# Substitutions in a minibinder against a LysR-family transcriptional regulator

Target, a LysR-family transcriptional regulator from Alphaproteobacteria: MSPVVLKGVTLRGLEVFETLARTGSVAATAADLGMSAPAVSQQMKNLSTALGVDLVDASRRPMVVTPAGRLFLVKAKEALRALRAGQRDLKALDLSDMESLSLGVIEDFENEVTPLLATRLAEAMSQCAFVLQTGASHVLQARIAARELDMVICAAGDVAPRGTIALPLLDDPYILAVPKGVSVSRGLASLSDLPFLRRDLDQVMGQQIEAYLERAGQTPPRRFEMDSNQSISALVAAGTGWTITTALSLARAGRFASGIEAHPLPGEAMARQIVLYATSDWAGGIPDQISDLARELIGLHFTDPGLEQMPWLGSQFRVL

Starting minibinder, 63 residues: ERLLTRMEMLEFMFEQLKELKRQGRYTEDIFYGLVDKLAEERETGKRYTESDVRRFIEELLAR

Structure prediction before any mutation:
């Protein structure tokens, strides 16, 4: 088997291409990679020349990836990921030497996944000082961007926090939650006589739910806004209102679960993704190992039981 | 004195809880106690006045 990397195809060229494809801007790419704008442009010119195709359309603002570029980008990303994983594996020769780890996790996991994850990490890293925090996704994302946390497990935002890598953990579908015995045969129209229980708009979930309602042409009165999953679950179970939530959030309804019926979201399907973000400077394989453990715990405590209770979720509620 | 609709009871409950929060007198026990009354209303068809809801709150505060 021949080596397949052509003369003129370099790791730096691939990194420039990957970043430029994301940002659409030579200036933004230069800033992200600590390079000059002329150096970014030269790297792209060299790469296109080596491959014999144009990878980006430089006549557009923002710059767009060509069809040939999209094809190559898939393989470029795979190659860079493999090399980054190899580098991390070489650095992660002894986890017991770690001195500290600060991890933020969304509240959805706090009763099962977070404590078990902490226990398993403490066993693997016997000399490490752990700091575990729970919080809302937007708070955790801000903290890792500020380097106040080493890793976070949270809902994905539109843009990954600066200087991080993203490891997807879970597809978490949005669902309709109504009081037991309430019909939804006409979708949301069946619920016009019940109050809608809104999520706090400071939460990513609340913002996404409001966007869905707008697309569906629905404007329920903004009378009942809440920031607690338990409070919303209690009111739904009491028969006083309905809400839109996720499969993960419903799994935490606790003693209120028996009073709630869950249905597919009427119209378009919608989901959030739960992701581990880590700073990009970790020793090899550590974020992947933590992600694999988190995936295992999420499977055991959330997706397996959730699919038993709501089989209609199928592949929508899935560890990644 | 007028009986509240289910929507009006929920609205009034939220107004009262918001005021308790401002006064520093809110607890989750008060919230869940009122939710129990909403569940009872649904099951029995029994309806309440604003005075009834205020009485429930005073009883819950006295615990």
């Amino acid at each position: 088997m021949s080596p397949v990397v052509l003369k003129g195809v370099t790791l730096r060229g691939l990194e420039v291409f990957e970043t430029l494809a994301r940002t659409g801007s030579v200036a933004a790419t230069a800033a992200d990679l600590g390079m000059s704008a002329p150096a970014v442009s030269q790297q792209m010119k060299n790469l296109s020349t080596a491959l014999g195709v144009d990878l980006v359309d430089a006549s557009r603002r923002p710059m767009v990836v060509t069809p040939a570029g999209r094809l190559f980008l898939v393989k470029a990303k795979e190659a860079l990921r493999a090399l980054r994983a190899g580098q991390r594996d070489l650095k992660a020769l002894d986890l017991s030497d770690m001195e500290s780890l600060s991890l933020g996790v969304i509240e959805d996991f706090e009763n099962e996944v977070t404590p078990l994850l902490a226990t398993r990490l403490a066993e693997a890293m016997s000399q490490c000082a752990f700091v575990l925090q729970t919080g809302a996704s937007h708070v955790l994302q801000a903290r890792i961007a500020a380097r106040e946390l080493d890793m976070v497990i949270c809902a994905a935002g539109d843009v990954a926090p600066r200087g991080t890598i993203a490891l997807p953990l879970l597809d978490d579908p949005y669902i309709l939650a109504v009081p037991k015995g309430v019909s939804v045969s006409r979708g949301l129209a069946s619920l016009s006589d019940l109050p809608f229980l809104r999520r706090d708009l400071d939460q990513v979930m609340g913002q996404q739910i409001e966007a869905y309602l707008e697309r569906a042409g629905q404007t329920p009165p903004r009378r009942f806004e809440m920031d607690s999953n338990q409070s919303i679950s209690a009111l739904v179970a009491a028969g006083t209102g309905w809400t839109i939530t996720t499969a993960l959030s419903l799994a935490r309804a606790g003693r209120f679960a028996s009073g709630i019926e869950a249905h597919p979201l009427p119209g378009e399907a919608m989901a959030r993704q739960i992701v581990l973000y880590a700073t990009s400077d970790w020793a090899g394989g550590i974020p992947d190992q933590i992600s694999d453990l988190a995936r295992e715990l999420i499977g055991l405590h959330f997706t397996d039981p959730g699919l038993e209770q709501m089989p209609w979720l199928g592949s929508q509620f899935r560890v990644l | 004195e007028r009986l509240l609709t289910r929507m009006e009871m929920l609205e009034f409950m939220f107004e009262q809880l918001k005021e308790l929060k401002r006064q520093g007198r809110y607890t989750e026990d008060i919230f869940y106690g009122l939710v129990d009354k909403l569940a009872e209303e649904r099951e029995t068809g029994k309806r309440y006045t604003e005075s009834d809801v205020r009485r429930f709150i005073e009883e819950l505060l006295a615990r």

The site was largely nonpolar. Binder helix 1 lay against target P195, F224, M226 and L235, with binder E11 forming a salt bridge to target R223. Binder helix 2 covered the target stretch from S231 to T240 and reached target F256. All structures and changes in binding described here were computed rather than measured. Each mutant was built from, and compared with, the best design up to that point, called the baseline.

## M13L/F14L/F31N

The change M13L/F14L/F31N was predicted to destabilize binding and was dropped. Binder F14 and F31 had both rested on target M226 and L235, while binder M13 only grazed the latter. The mutant could not be placed reliably. Removing both rings, one for a polar amide, plausibly left this hydrophobic patch poorly covered.

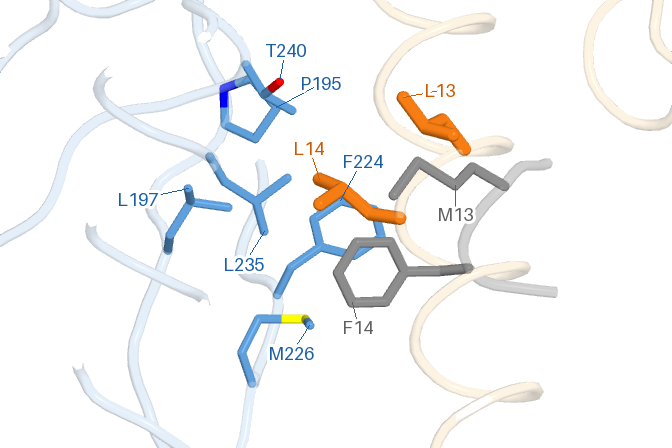
Binder F14L and M13L near target F224, M226 and L235, with old side chains gray, new ones orange and target residues blue. In every panel, a dashed line is a polar contact in that particular model; only those that persist from model to model count as bonds in the text.

## E11D/R42Y

The E11D/R42Y mutant was predicted to bind better and became the baseline. The shorter binder D11 kept the salt bridge to target R223. On helix 2, binder R42 had touched only target G239, whereas Y42 also met target P179 and A238 and hydrogen-bonded to the backbone of target K180. Elsewhere, binder Y32 reached target Q230 and binder D36 paired with target R255. The tyrosine's wider footprint was a likely contributor, although neither substitution was tested alone.

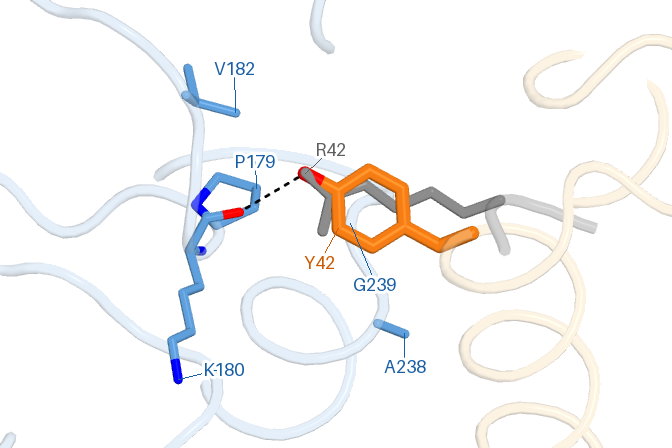
Binder R42Y beside target P179, K180, A238 and G239.

## M7Y/T44A

Predicted affinity after M7Y/T44A stood above that of the baseline, and both substitutions were kept. On helix 1, binder Y7 retained the methionine's contacts with target P195, R223 and F224, added target L194 and P221, and hydrogen-bonded to the L194 backbone. Tyrosine can suit such loops by offering a ring to prolines and a hydroxyl to exposed backbone. Binder position 44 made no lasting contact in either form. Among other shifts, target T240 exchanged binder L10 and L38 for M9.

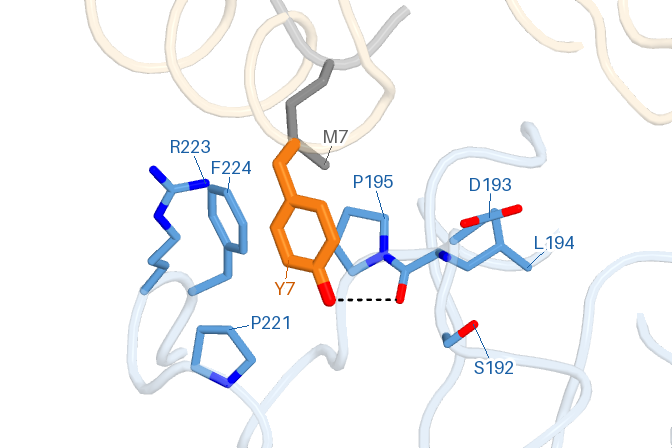
Binder M7Y among target L194, P195, P221, R223 and F224.

## L10Q/D36N

The change L10Q/D36N was computed to be strongly destabilizing for binding and was discarded. Binder L10 had sat against target P195 and F224, and binder D36 had formed a salt bridge with target R255. No dependable model of the complex emerged. A polar amide on a nonpolar surface, the loss of a charge pair, or both could have been responsible.

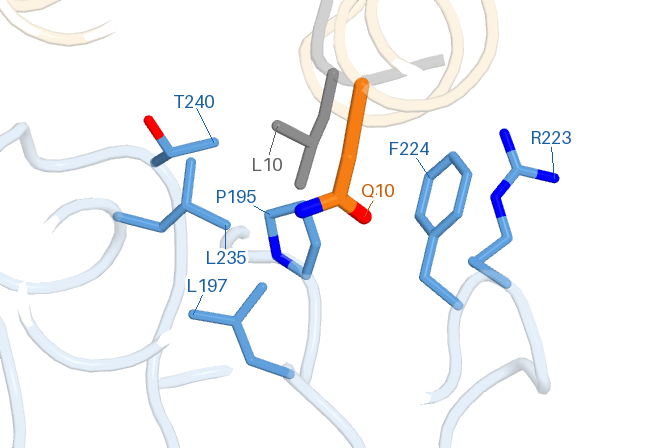
Binder L10Q near target P195, L197, F224 and L235.

## L10F/F31I

The L10F/F31I mutant was predicted to bind far worse, leaving the baseline unchanged. Its position on the target was unresolved. Both new side chains were hydrophobic, which suggested a problem of shape: binder F10 may have crowded target P195 and F224, while the branched binder I31 may have failed to replace a flat ring against target S231 and L235.

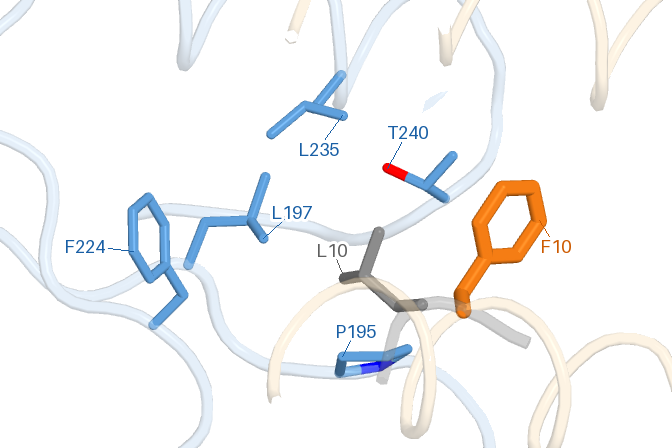
Binder L10F with target P195, L197, F224 and T240.

## M9S/D11I

Modelled affinity after M9S/D11I fell far below that of the baseline, and the mutant was set aside. Binder M9 had touched target T240, while binder D11 had paired with target R223 and leaned on target F224. There was no trustworthy pose to inspect, but isoleucine cannot form a salt bridge and serine offers little nonpolar surface, so either substitution could have weakened the hold of helix 1.

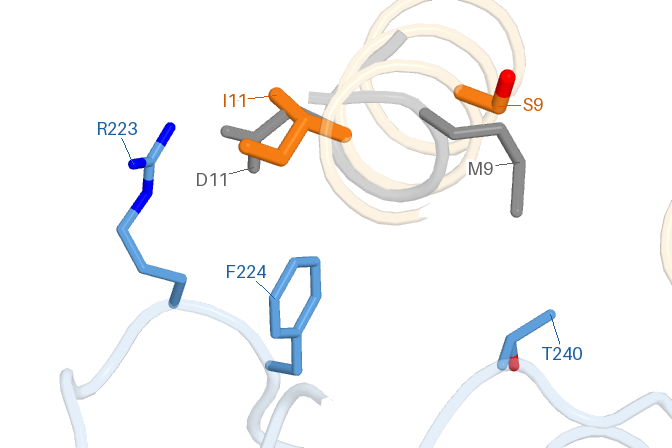
Binder D11I and M9S near target R223, F224 and T240.

## R6A/V35A/A39G

The change R6A/V35A/A39G was predicted to be about neutral for binding and was not adopted. Binder A6 kept target P195 but lost L194, binder A35 still met target A234, and binder G39 only brushed target A237 and A238. Binder Y7 and M9 lost contact with target P221 and T240, respectively. New packing of binder L10 and M13 against target L235 may have offset these losses.

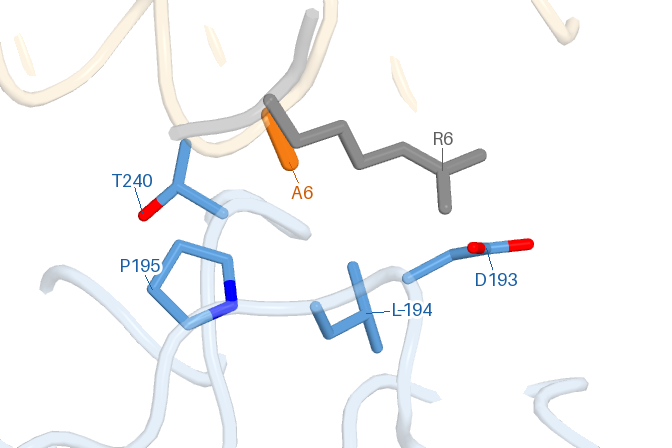
Binder R6A beside target D193, L194, P195 and T240.

## Y7W/Y42R

The Y7W/Y42R mutant was expected to bind far worse and was rejected. Binder W7 moved its backbone hydrogen bond from target L194 to D193 and gave up target P221 and R223. Binder R42 kept the hydrogen bond to target K180 but lost target P179, and binder M9 left target T240. Since both substituted positions still bonded to backbone, reduced packing against the prolines was a plausible cause.

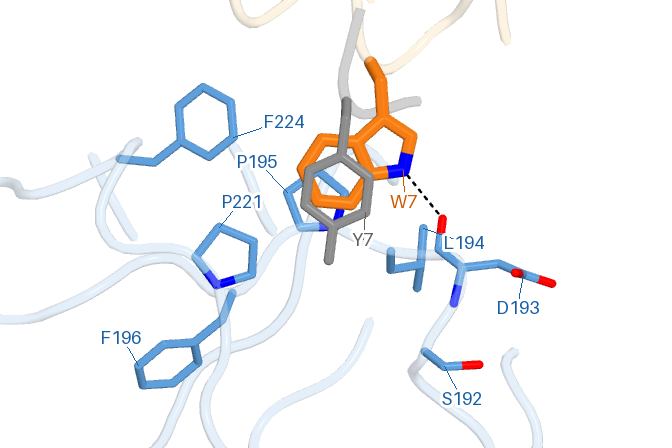
Binder Y7W among target D193, L194, P195, P221 and F224.

## F31Y/Y42N

Computed affinity after F31Y/Y42N stood below that of the baseline, which was retained. Binder Y31 added target M226 and a hydrogen bond to the backbone of target S231. The small binder N42 bonded to the backbone of target A238 but no longer reached target P179 or K180. The salt bridge from binder D36 to target R255 was among the other losses. The new hydrogen bonds apparently did not compensate.

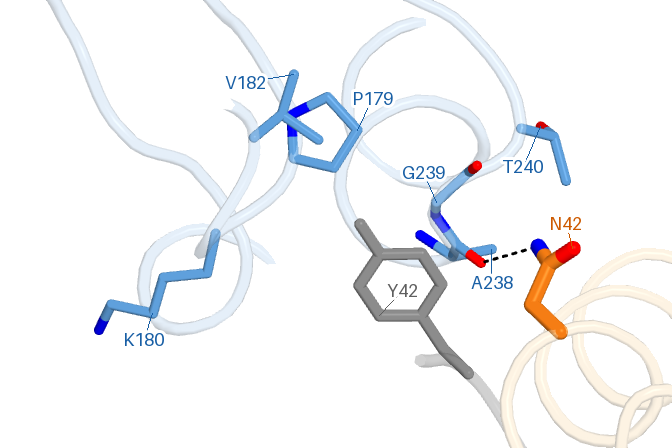
Binder Y42N near target P179, K180, A238 and G239.

## R6M/Y32F

The change R6M/Y32F was predicted to stabilize binding and was carried forward. Binder M6 kept target L194 and P195 and, together with binder L10, gained target T240. Binder F32 kept target A234 and F256 and added target Q230. Both substitutions removed a polar group while preserving most of the bulk, which may have suited these largely nonpolar neighbours, though their separate effects were unknown.

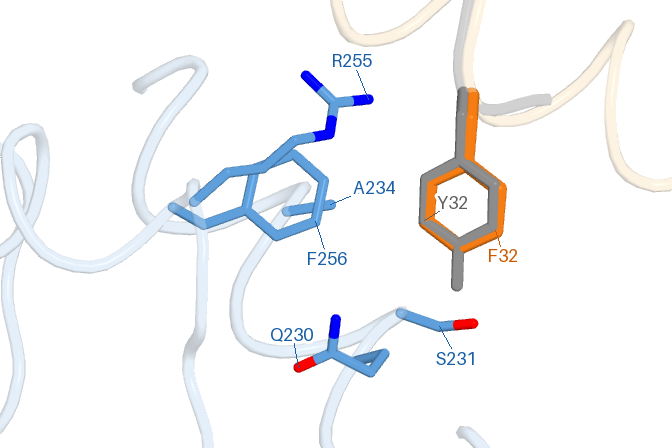
Binder Y32F beside target Q230, A234, R255 and F256.

## M6R/D11T/Y42F

The M6R/D11T/Y42F mutant was modelled as binding far worse and was dropped. No convincing bound arrangement was found. The substitutions restored a charge at binder position 6, removed the acid facing target R223, and deleted the hydroxyl able to bond with the backbone of target K180. Any of these could have contributed.

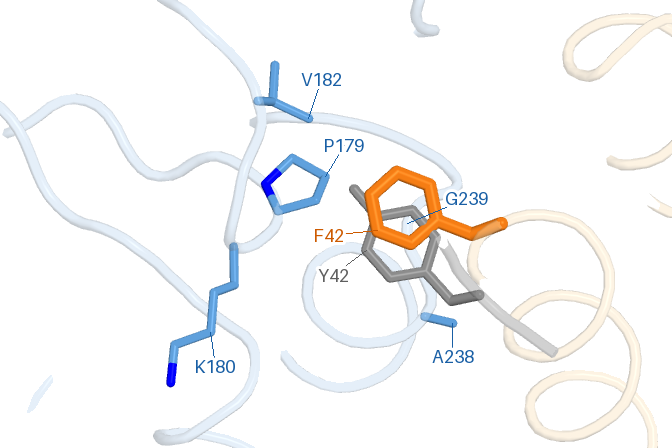
Binder Y42F with target P179, K180, A238 and G239.

## F32L/A39L

Predicted affinity after F32L/A39L lay far below that of the baseline, so neither substitution was kept. Binder F32 had spanned target Q230, A234 and F256, and binder A39 had faced target A238. The mutant's placement was uncertain. Leucine may have been too bulky for the close approach at position 39, or a poor substitute for the ring at position 32.

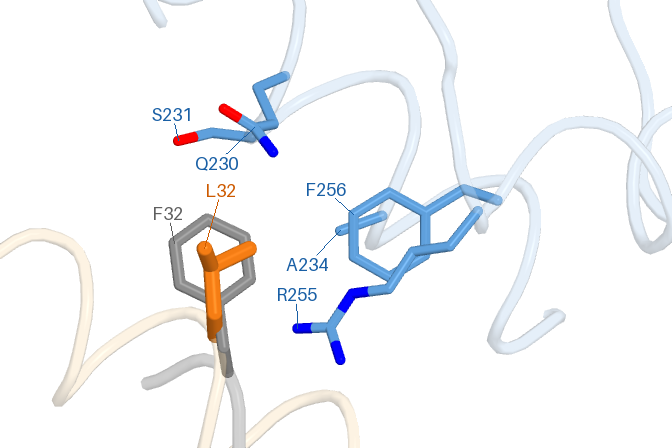
Binder F32L near target Q230, S231, A234 and F256.

## V35A/E41Y/V53I

The change V35A/E41Y/V53I was computed to be stabilizing for binding and gave a new baseline. Binder A35 touched target A234 as valine had, while binder positions 41 and 53, the latter on helix 3, made no persistent target contact before or after. These contacts did not explain the gain. A subtle repositioning was possible, since binder Y7 acquired a backbone hydrogen bond to target S192 and packing with target D193, and binder M13 settled against target L235.

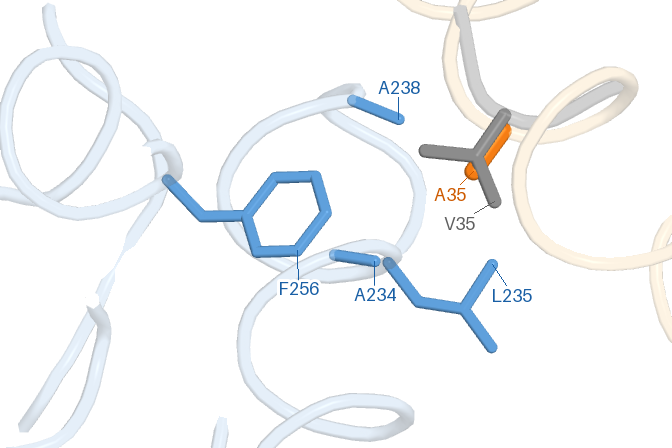
Binder V35A beside target A234, L235, A238 and F256.

## Y7W/L10F

The Y7W/L10F mutant was predicted to bind far worse and was discarded. Binder W7 kept the hydrogen bond to target S192 but lost the one to target L194, and traded target F224 for R223. Binder F10 reached target L197 in place of T240. Binder D11 and F31 also lost packing with target F224 and M226, respectively, suggesting that the larger side chains disturbed the surrounding fit.

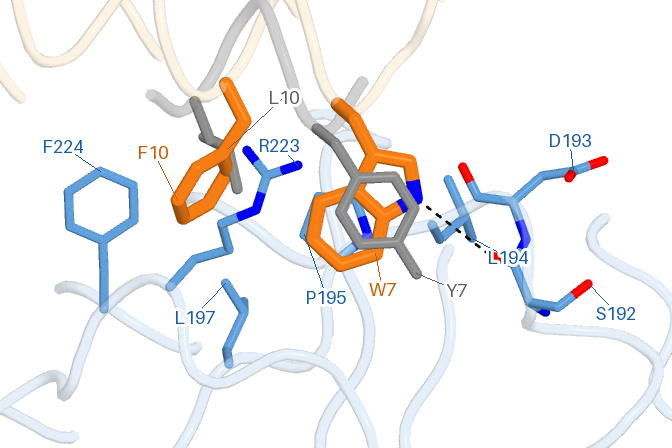
Binder Y7W and L10F among target S192, L194, P195, L197 and F224.

## Y7W/A39M

Expected affinity after Y7W/A39M stood far below that of the baseline, which stayed in place. The mutant had no well-defined pose. Tryptophan lacks the hydroxyl with which binder Y7 could engage the backbone of target S192 and L194, and methionine, like leucine earlier, may have been too large opposite target A238.

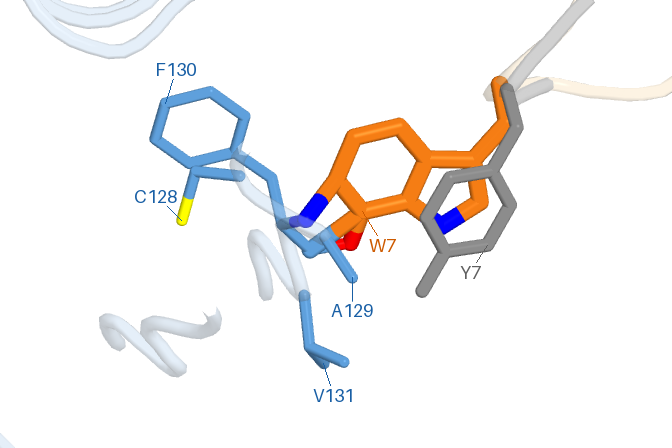
Binder Y7W near target C128, A129, F130 and V131, with the old binder superimposed on the new pose.

## Y7L/Y42A

The change Y7L/Y42A was predicted to be strongly destabilizing for binding and was rejected. The binder tyrosines had packed against target P195 and P179, respectively, and bonded to nearby loop backbone. The complex could not be modelled with confidence, consistent with the loss of a ring and a hydroxyl from each helix.

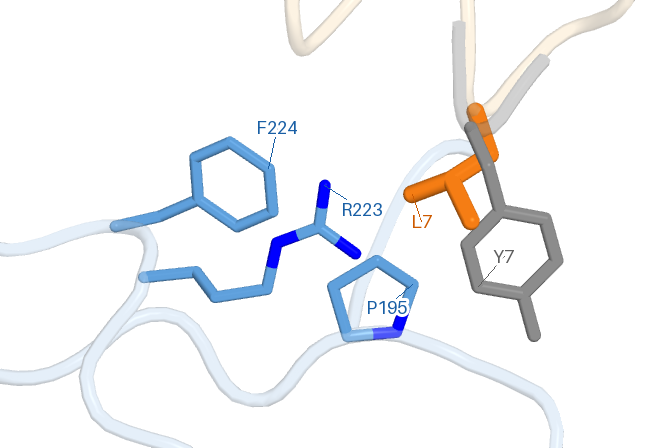
Binder Y7L near target P195, R223 and F224, with the old binder overlaid on the new pose.

## The final design and the target's preferences

The best design combined R6M/M7Y/E11D/Y32F/V35A/E41Y/R42Y/T44A/V53I. It was predicted to bind far better than the start, with a confidently modelled interface.

Final sequence: ERLLTMYEMLDFMFEQLKELKRQGRYTEDIFFGLADKLAEYYEAGKRYTESDIRRFIEELLAR

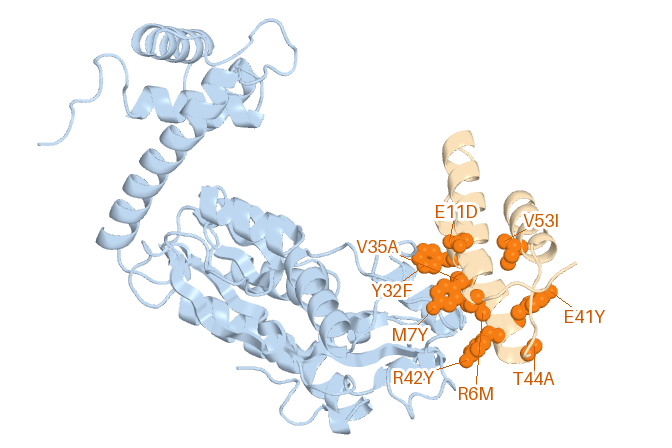
The final complex, with the target pale blue, the binder pale orange and side chains that differ from the start as orange spheres.

Because every mutant combined substitutions, preferences at single positions remained inferences. The predictions favored tyrosine at binder positions 7 and 42, where it joined ring packing against target prolines to hydrogen bonds with loop backbone. Across the hydrophobic patch of target P195, F224, M226 and L235, they favored keeping binder L10, F14 and F31. They also favored binder M6 against target L194 and T240, binder F32 against target A234 and F256, and acids at binder positions 11 and 36 facing target R223 and R255. Small side chains suited binder positions 35 and 39, opposite target A234 and A238.

The predictions argued against replacing either interface tyrosine, even with another aromatic residue, and against removing the acids. They likewise disfavored a polar or aromatic residue at binder position 10, loss of the rings at positions 14, 31 and 32, and bulk at position 39.